# Mutating a minibinder at the surface of PurS

The starting design is a helical minibinder of 89 residues, set against loops and a neighboring helix of PurS, a subunit of phosphoribosylformylglycinamidine synthase from Leptospiraceae. Every structure and binding outcome here comes from computation rather than experiment.

Target sequence: MYIAKIQVVLKESVLDPQGSTVKKVLSEVGEKSVQDVRVGKYIELKIDAPSEEVARKDVERLCDKILVNHIIETYSMNIQKI

Starting binder: SKEEKRERLMEKAVEEGLKGVMEGFKKEPTLENAMDGFLKFNKKIQKKFTFEEAMRVVKEAARKAIKALKKEDKKVGKEFEKIMKELYQ

Here is the predicted structure of the unmutated complex.
Amino acid sequence: MYIAKIQVVLKESVLDPQGSTVKKVLSEVGEKSVQDVRVGKYIELKIDAPSEEVARKDVERLCDKILVNHIIETYSMNIQKI
Amino acid sequence: SKEEKRERLMEKAVEEGLKGVMEGFKKEPTLENAMDGFLKFNKKIQKKFTFEEAMRVVKEAARKAIKALKKEDKKVGKEFEKIMKELYQ
């Protein structure tokens, strides 16, 4: 049994409305040193696989096809045996 | 006036955004090429406008691009619209 910890973020060229809202709030409360804010998604998958290599390939396939919109997002992930 | 000049700059930027999307689409009529054109436009305008101005420009360019793309290829236009709603809705 493996757990994949996946971080999904918008590509740098995509304007991030959530990040903009957070930055505006931070500026209003006096935190003016914050230059940019990006808000992403965190996904945890528990997956049954015979090895870490197979689990990684399965997770990558799910990210590439379903979990991540490759048009506007990028991801990174870690896999751990549980 | 200063405000009228700023408004004209934003209107021009909206048309440049639409043009970027449609030029990308015409290279090959795919969602990926339309989006590439849109995202290159987004990167350029972030240097010219405040975030609030850039967001308004991007939303209006997206609205026009959805309409133009649906006229050329209904499936690509609907897919582009779905992404824009996810980002800016």
């Amino acid at each position: 049994m493996y757990i994949a910890k996946i971080q999904v973020v918008l590509k740098e060229s995509v304007l991030d409305p959530q990040g903009s809202t957070v930055k505006k709030v931070l500026s209003e409360v006096g935190e003016k040193s914050v230059q940019d804010v990006r808000v992403g998604k965190y996904i945890e998958l528990k997956i049954d696989a015979p090895s870490e290599e197979v689990a990684r390939k399965d997770v990558e396939r799910l990210c590439d096809k379903i979990l991540v919109n490759h048009i506007i997002e990028t991801y990174s992930m870690n896999i751990q045996k549980i | 006036s200063k405000e009228e000049k700023r408004e004209r700059l934003m209107e021009k930027a909206v048309e440049e955004g639409l043009k970027g999307v449609m030029e990308g689409f015409k290279k090959e009529p795919t969602l990926e090429n339309a989006m590439d054109g849109f995202l290159k436009f987004n990167k350029k305008i972030q240097k010219k406008f405040t975030f609030e101005e850039a967001m308004r420009v991007v939303k209006e360019a997206a609205r026009k691009a959805i309409k133009a793309l649906k006229k050329e290829d209904k499936k690509v236009g609907k897919e582009f619209e779905k992404i824009m709603k996810e980002l800016y809705q």

Binder Leu39, Gln46, Phe51, Met55, Val58, Leu87 and Tyr88 gather around the target stretch from Ser13 to Ser20. Binder Glu32, Met35, Ile83 and Leu87 cover a second loop, at target Ile71 and Ile72, while binder Glu52 forms a salt bridge with target Lys24. Each step is compared with the parent sequence, the best design so far.

## Step 1: L31I/N42S

What happens when two residues of binder helix 2 change? Leu31 has no steady target contact, and Asn42 grazes target Ser13 and Leu15.

Prediction: The modelled interaction gets stronger, and this becomes the parent sequence. Ile31 rests against target Ile71, Ser42 hydrogen-bonds to the target Ser13 backbone, and binder Ala54 and Tyr88 reach target Leu15. Either the nonpolar contact or the hydrogen bond could account for the gain.

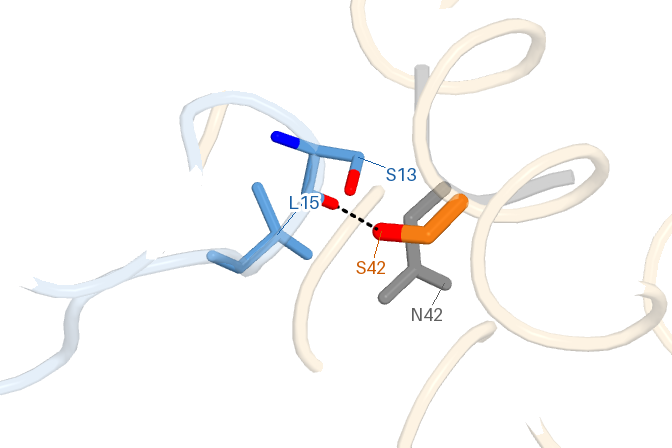
N42S beside target Ser13 and Leu15, with the old side chain gray, the new one orange and target residues blue. Dashes in these pictures mark polar contacts in a single prediction; the text follows the consensus of the predictions, so the two can differ.

## Step 2: E3K/L39N

How does the binder respond to a charge reversal at Glu3, off the interface in helix 1, and an amide replacing Leu39, which touches target Ser13?

Prediction: Predicted affinity is lower. Asn39 meets target Ser13 and Val14, but binder Ser42 and Gln46 lose their hydrogen bonds to the Ser13 backbone, and binder Phe51 leaves target Leu15. A shift in how this loop is held may be the cost.

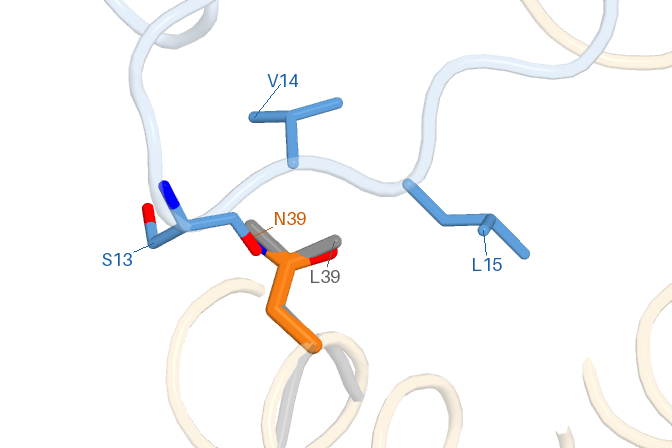
L39N near target Ser13, Val14 and Leu15, with the old binder laid onto the new pose.

## Step 3: E3K

What does the charge reversal do alone, given that binder Glu3 has no lasting target contact?

Prediction: Predicted binding is essentially unchanged, and the parent sequence stays. Lys3 also lies clear of the target, which points to L39N as the likely liability in step 2.

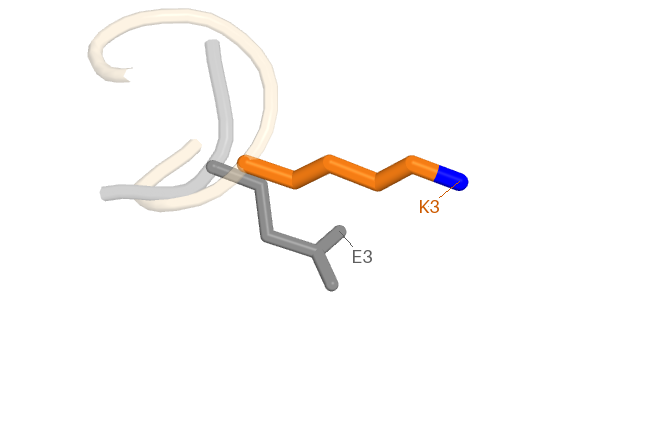
E3K, with no target residue close enough to draw.

## Step 4: Q46F/F51R/A54V

Binder Gln46, Phe51 and Ala54 all touch target Leu15. Gln46 also bonds to the target Ser13 backbone, and Phe51 contacts target Ser20. What follows when all three change?

Prediction: The combination is computed to be unfavorable. Phe46 and Val54 keep touching Leu15, but the Ser13 hydrogen bonds from positions 42 and 46 disappear. Arg51 leaves Leu15 and forms a salt bridge with target Asp36, close to the like charge of target Lys23. Repulsion and lost bonds may outweigh the bridge.

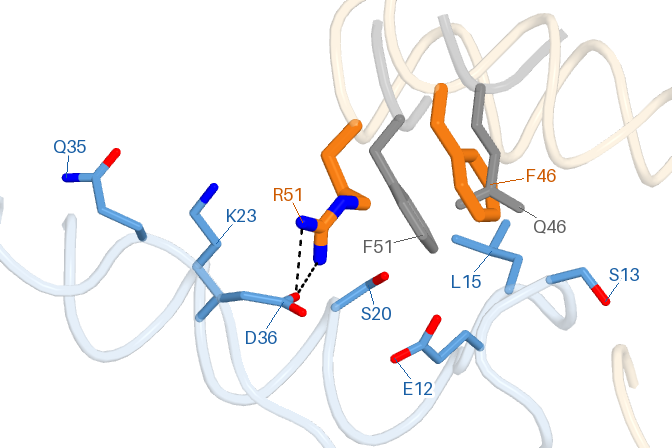
F51R and Q46F among target Ser13, Leu15, Ser20, Lys23 and Asp36.

## Step 5: L39N/K82E

What if binder Leu39, lying against target Ser13, becomes asparagine while Lys82, off the interface in helix 4, turns acidic?

Prediction: Predicted binding is weaker. Asn39 only brushes target Ser13, Val14 and Ile71, and binder Ala54 loses target Leu15. The smaller, polar side chain probably fits less snugly in this parent sequence.

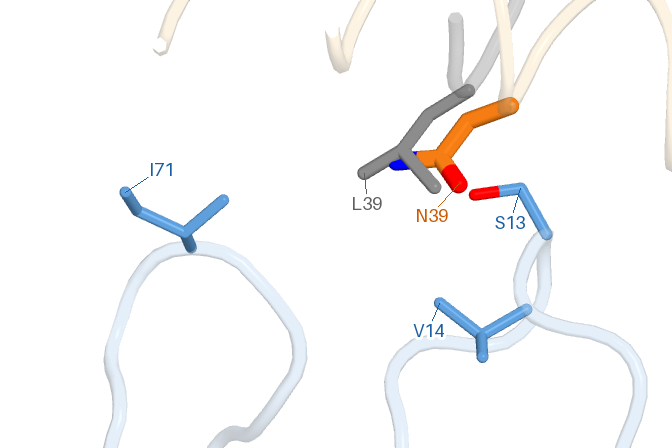
L39N with target Ser13, Val14 and Ile71.

## Step 6: K82E

Does swapping the charge of binder Lys82, which makes no steady target contact, matter by itself?

Prediction: Predicted affinity stays about level, and the mutation is not kept. Glu82 makes no steady contact either, so L39N again looks responsible for the preceding loss.

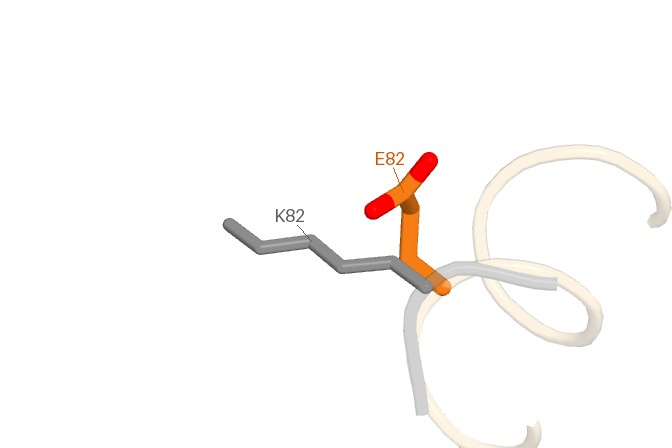
K82E, with no target residue near enough to show.

## Step 7: Q46Y/E86L/L87N

Binder Gln46 holds target Ser13 and Leu15, Glu86 skims target Asn69, and Leu87 lies against target Val14 and Ile72. How do these three mutations fare?

Prediction: The modelled interaction gets much weaker, leaving no reliable placement of the binder. An amide at 87 plausibly suits its nonpolar neighbors poorly, and tyrosine may not fit at 46, but the effects cannot be separated.

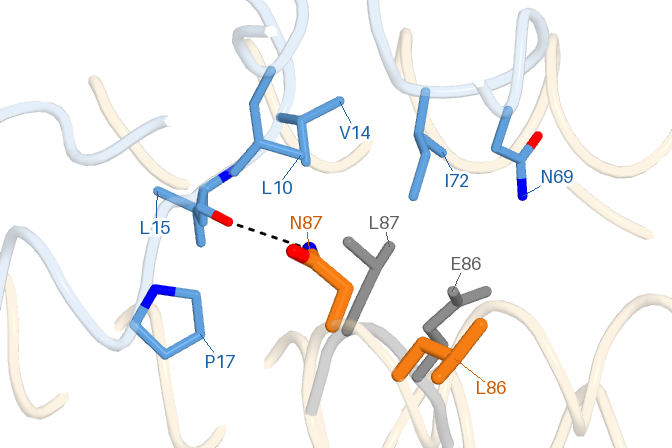
L87N and E86L near target Val14, Asn69 and Ile72.

## Step 8: Q46Y/M55F

What do aromatic rings do in place of binder Gln46, bonded to target Ser13, and Met55 in helix 3, both of which touch target Leu15?

Prediction: Predicted affinity is far lower, and the binder's position becomes uncertain. Crowding around Leu15 is possible, though no dependable contacts confirm it.

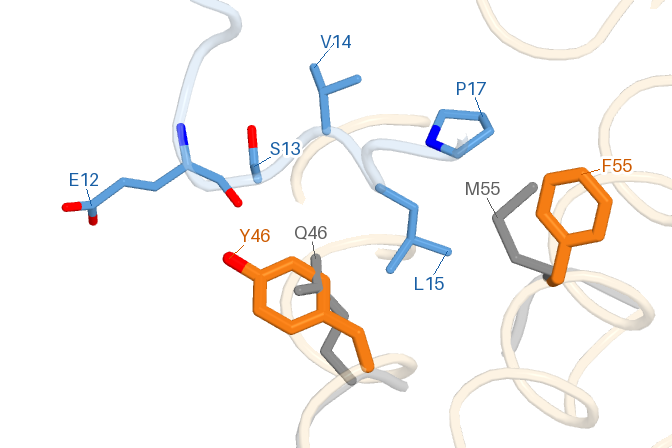
Q46Y and M55F near target Ser13, Leu15 and Pro17, with the variant laid onto the earlier design's pose.

## Step 9: Q46V/L87M

How about valine for binder Gln46, at target Ser13 and Leu15, with methionine for Leu87, at target Val14 and Ile72?

Prediction: This pair is computed to be strongly unfavorable, with no trustworthy binding arrangement. Valine lacks glutamine's reach and polar tip, and flexible methionine may fill leucine's space less well. Either could be responsible.

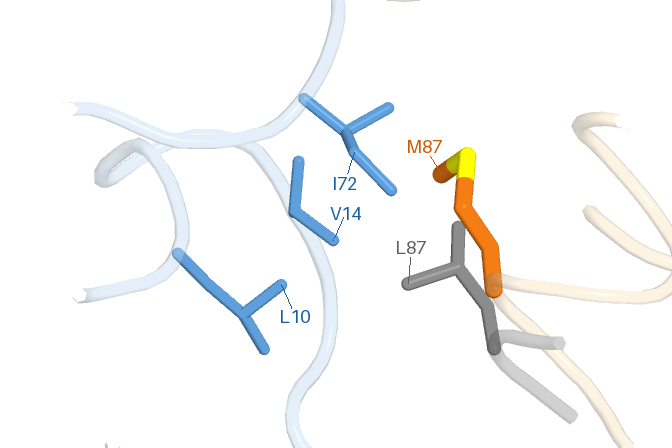
L87M beside target Leu10, Val14 and Ile72.

## Step 10: G20M/L39N/K74E

Binder Leu39 touches target Ser13, while Gly20 in helix 1 and Lys74 in helix 4 have no steady target contact. What comes of mutating them together?

Prediction: Predicted affinity is higher, and all three enter the parent sequence. Asn39 contacts target Ser13 and Val14. Binder Glu32 gains target Ile71, Ser42 gains Leu15, and Lys43 bonds to the target Glu12 backbone. The Ser13 hydrogen bonds are lost, as is the contact of binder Phe51 with Leu15.

Since L39N accompanied losses earlier, its partners probably matter, although neither touches the target. Replacing glycine might steady helix 1, but no variant isolates that effect.

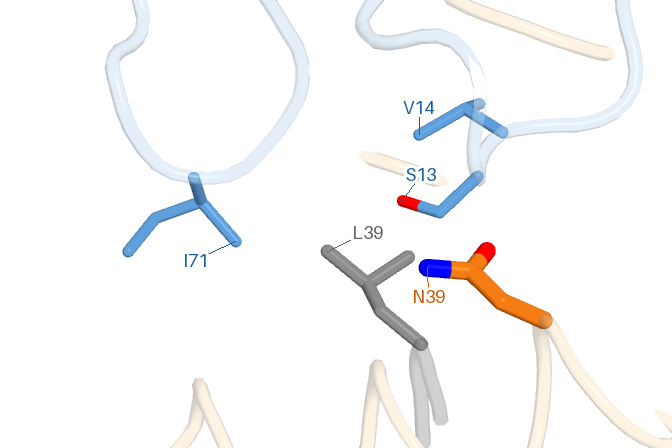
L39N alongside target Ser13, Val14 and Ile71.

## Step 11: I31L/F51E/E86Q

Binder Ile31 contacts target Ile71, Phe51 now spans target Ser20, Thr21 and Lys24, and Glu86 sits near the like charge of target Glu73. What is the effect of changing all three?

Prediction: Predicted binding is much weaker. Leu31 retains Ile71, and Gln86 removes the repulsion. Glu51 bonds to Ser20 and pairs with target Lys23, but approaches acidic target Asp36 and gives up Thr21 and Lys24. Losing the ring's coverage of this helix may dominate.

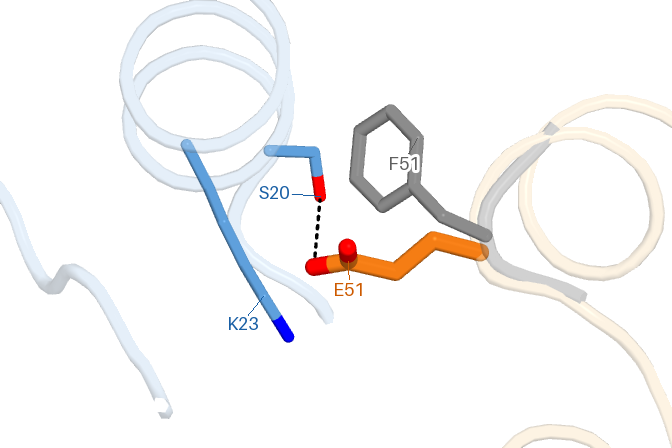
F51E with target Ser20 and Lys23, the old binder laid onto the new pose.

## Step 12: K43E/L87M

Binder Lys43 bonds to the target Glu12 backbone and touches Ser13, while Leu87 nestles among target Leu10, Val14, Pro17 and Ile72. What do glutamate and methionine do here?

Prediction: The modelled interaction gets far weaker, and the binder cannot be placed with confidence. Glutamate cannot donate lysine's hydrogen bond and may repel Glu12. L87M also featured in step 9, so it remains a suspect.

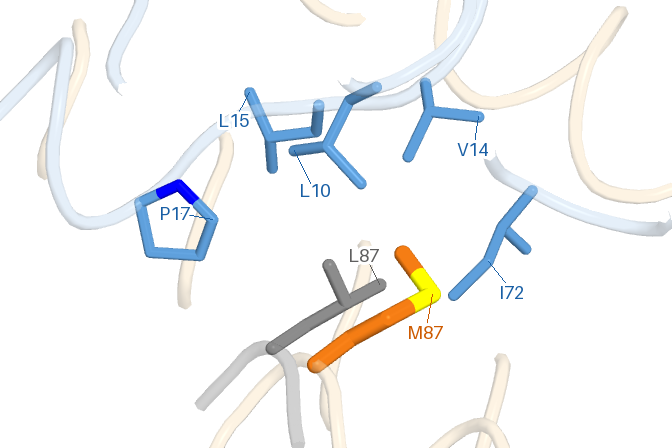
L87M amid target Leu10, Val14, Leu15, Pro17 and Ile72.

## Step 13: F51W/M55F

What results from enlarging binder Phe51, against target Ser20, Thr21 and Lys24, together with Met55, against target Pro17?

Prediction: Predicted affinity is much lower. Trp51 keeps only Ser20, while Phe55 touches target Leu15 and Pro17. The Ser13 hydrogen bonds return, but binder Glu32, Asn39 and Ser42 lose target Ile71, Val14 and Leu15, respectively. The added bulk may reseat the binder.

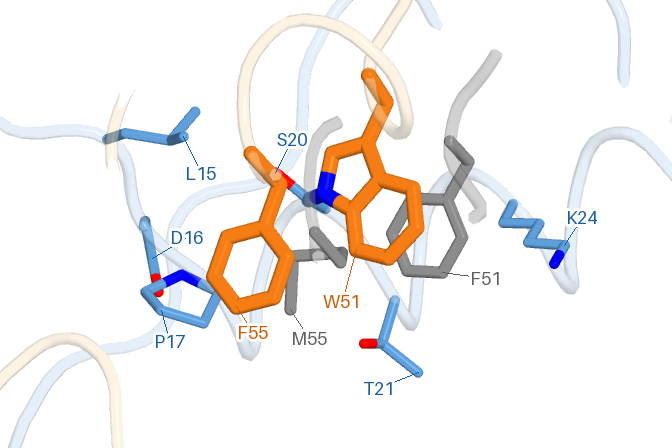
F51W and M55F near target Leu15, Pro17, Ser20, Thr21 and Lys24.

## Step 14: F51Q

What happens when only binder Phe51 changes, trading its ring over target Ser20, Thr21 and Lys24 for a neutral amide?

Prediction: The mutation is computed to be highly unfavorable. Gln51 touches target Ser20 and Lys23 but misses Thr21 and Lys24. Binder Glu32, Asn39 and Ser42 lose the same contacts as in step 13, while Met55, Val58 and Tyr88 gain target Leu15. This lone mutation suggests that the phenyl ring helps position the whole interface.

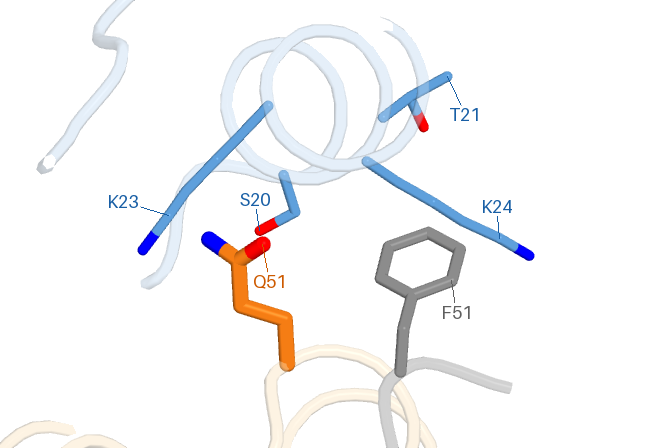
F51Q beside target Ser20, Thr21, Lys23 and Lys24.

## Step 15: V58I

Binder Val58, in helix 3, has no steady target contact in this parent sequence. What does one extra carbon do?

Prediction: Predicted binding is stronger, and V58I is carried forward. Ile58 just reaches target Leu15, while binder Met55 loses target Pro17. Better filling of the space beside Leu15 is plausible, but so light a contact explains little.

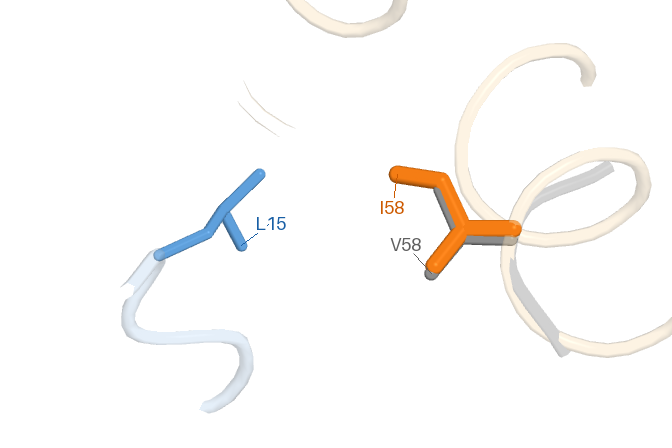
V58I next to target Leu15.

## Step 16: I31W/F51Y/Y88M

Binder Ile31 meets target Ile71, Phe51 covers target Ser20, Thr21 and Lys24, and Tyr88 rests on target Pro17. How does rearranging their aromatic content play out?

Prediction: Predicted affinity is far lower, with no dependable model of the complex. Tryptophan could crowd Ile71, tyrosine adds a hydroxyl to a sensitive site, and methionine removes a ring from Pro17. Their individual effects are unknown.

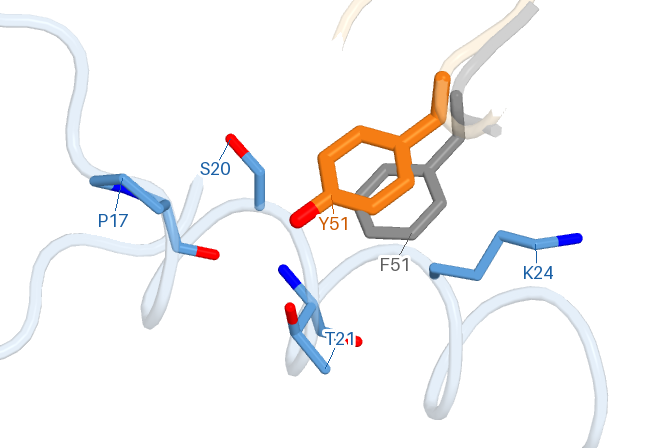
F51Y near target Pro17, Ser20, Thr21 and Lys24, with the variant laid onto the earlier design's pose.

## Step 17: Q46V/L87W/Y88F

Binder Gln46 now touches target Leu15 and bonds to target Ser20. Leu87 sits among target Leu10, Val14, Pro17 and Ile72, and Tyr88 also meets Pro17. What do these nonpolar replacements bring?

Prediction: The modelled interaction gets much weaker, and the binder's placement is unresolved. Tryptophan may overfill leucine's site and valine cannot make the Ser20 bond, though none of the mutations is isolated.

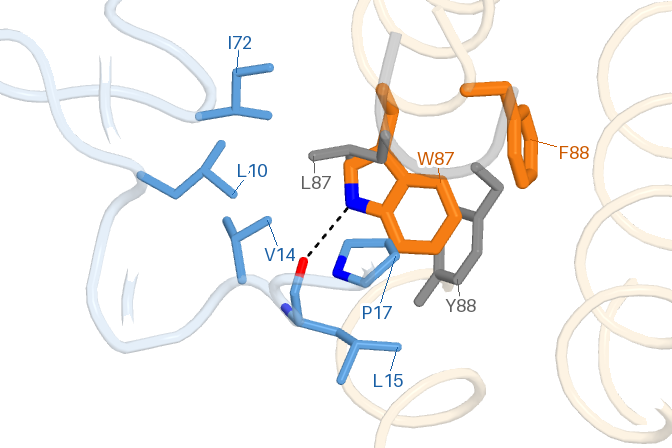
L87W and Y88F near target Leu10, Val14, Leu15, Pro17 and Ile72.

## What this target wants from a binder

The best design comes from step 15 and carries G20M/L31I/L39N/N42S/V58I/K74E. Its predicted binding is much stronger than the starting design's, and its interface is modelled with confidence.

Final binder: SKEEKRERLMEKAVEEGLKMVMEGFKKEPTIENAMDGFNKFSKKIQKKFTFEEAMRVIKEAARKAIKALKKEDEKVGKEFEKIMKELYQ

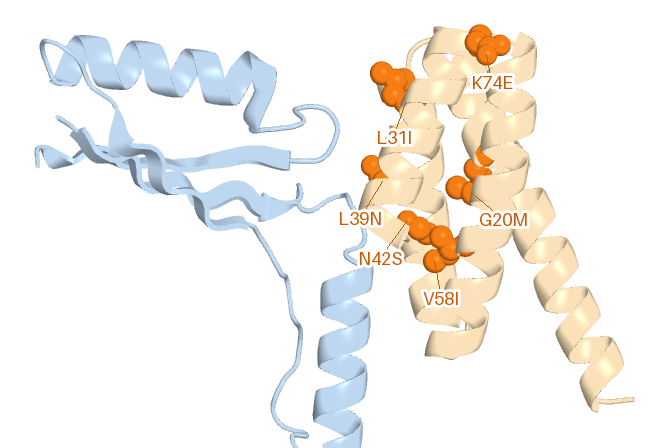
The final complex, with the target pale blue, the binder pale orange and side chains that differ from the start as orange spheres.

The predictions favor moderately sized nonpolar side chains over the target's loops: binder Ile31, Met35 and Ile83 at target Ile71, Leu87 among Leu10, Val14, Pro17 and Ile72, and Ile58 beside Leu15. The target's helix is best met by binder Phe51, with Glu52 pairing with Lys24 and Tyr88 resting on Pro17.

Along binder helix 2, the favored design has a small Ser42 at target Leu15, and hydrogen bonds from Lys43 to the target Glu12 backbone and from Gln46 to target Ser20. Asn39 is favored only in the company of G20M/K74E.

The predictions argue most directly against replacing binder Phe51, even when a salt bridge is gained. They also discourage changing Gln46 or Leu87 and placing a ring at 55, although those changes always come with other mutations. Lone charge reversals at binder positions 3 and 82, away from the target, make little predicted difference.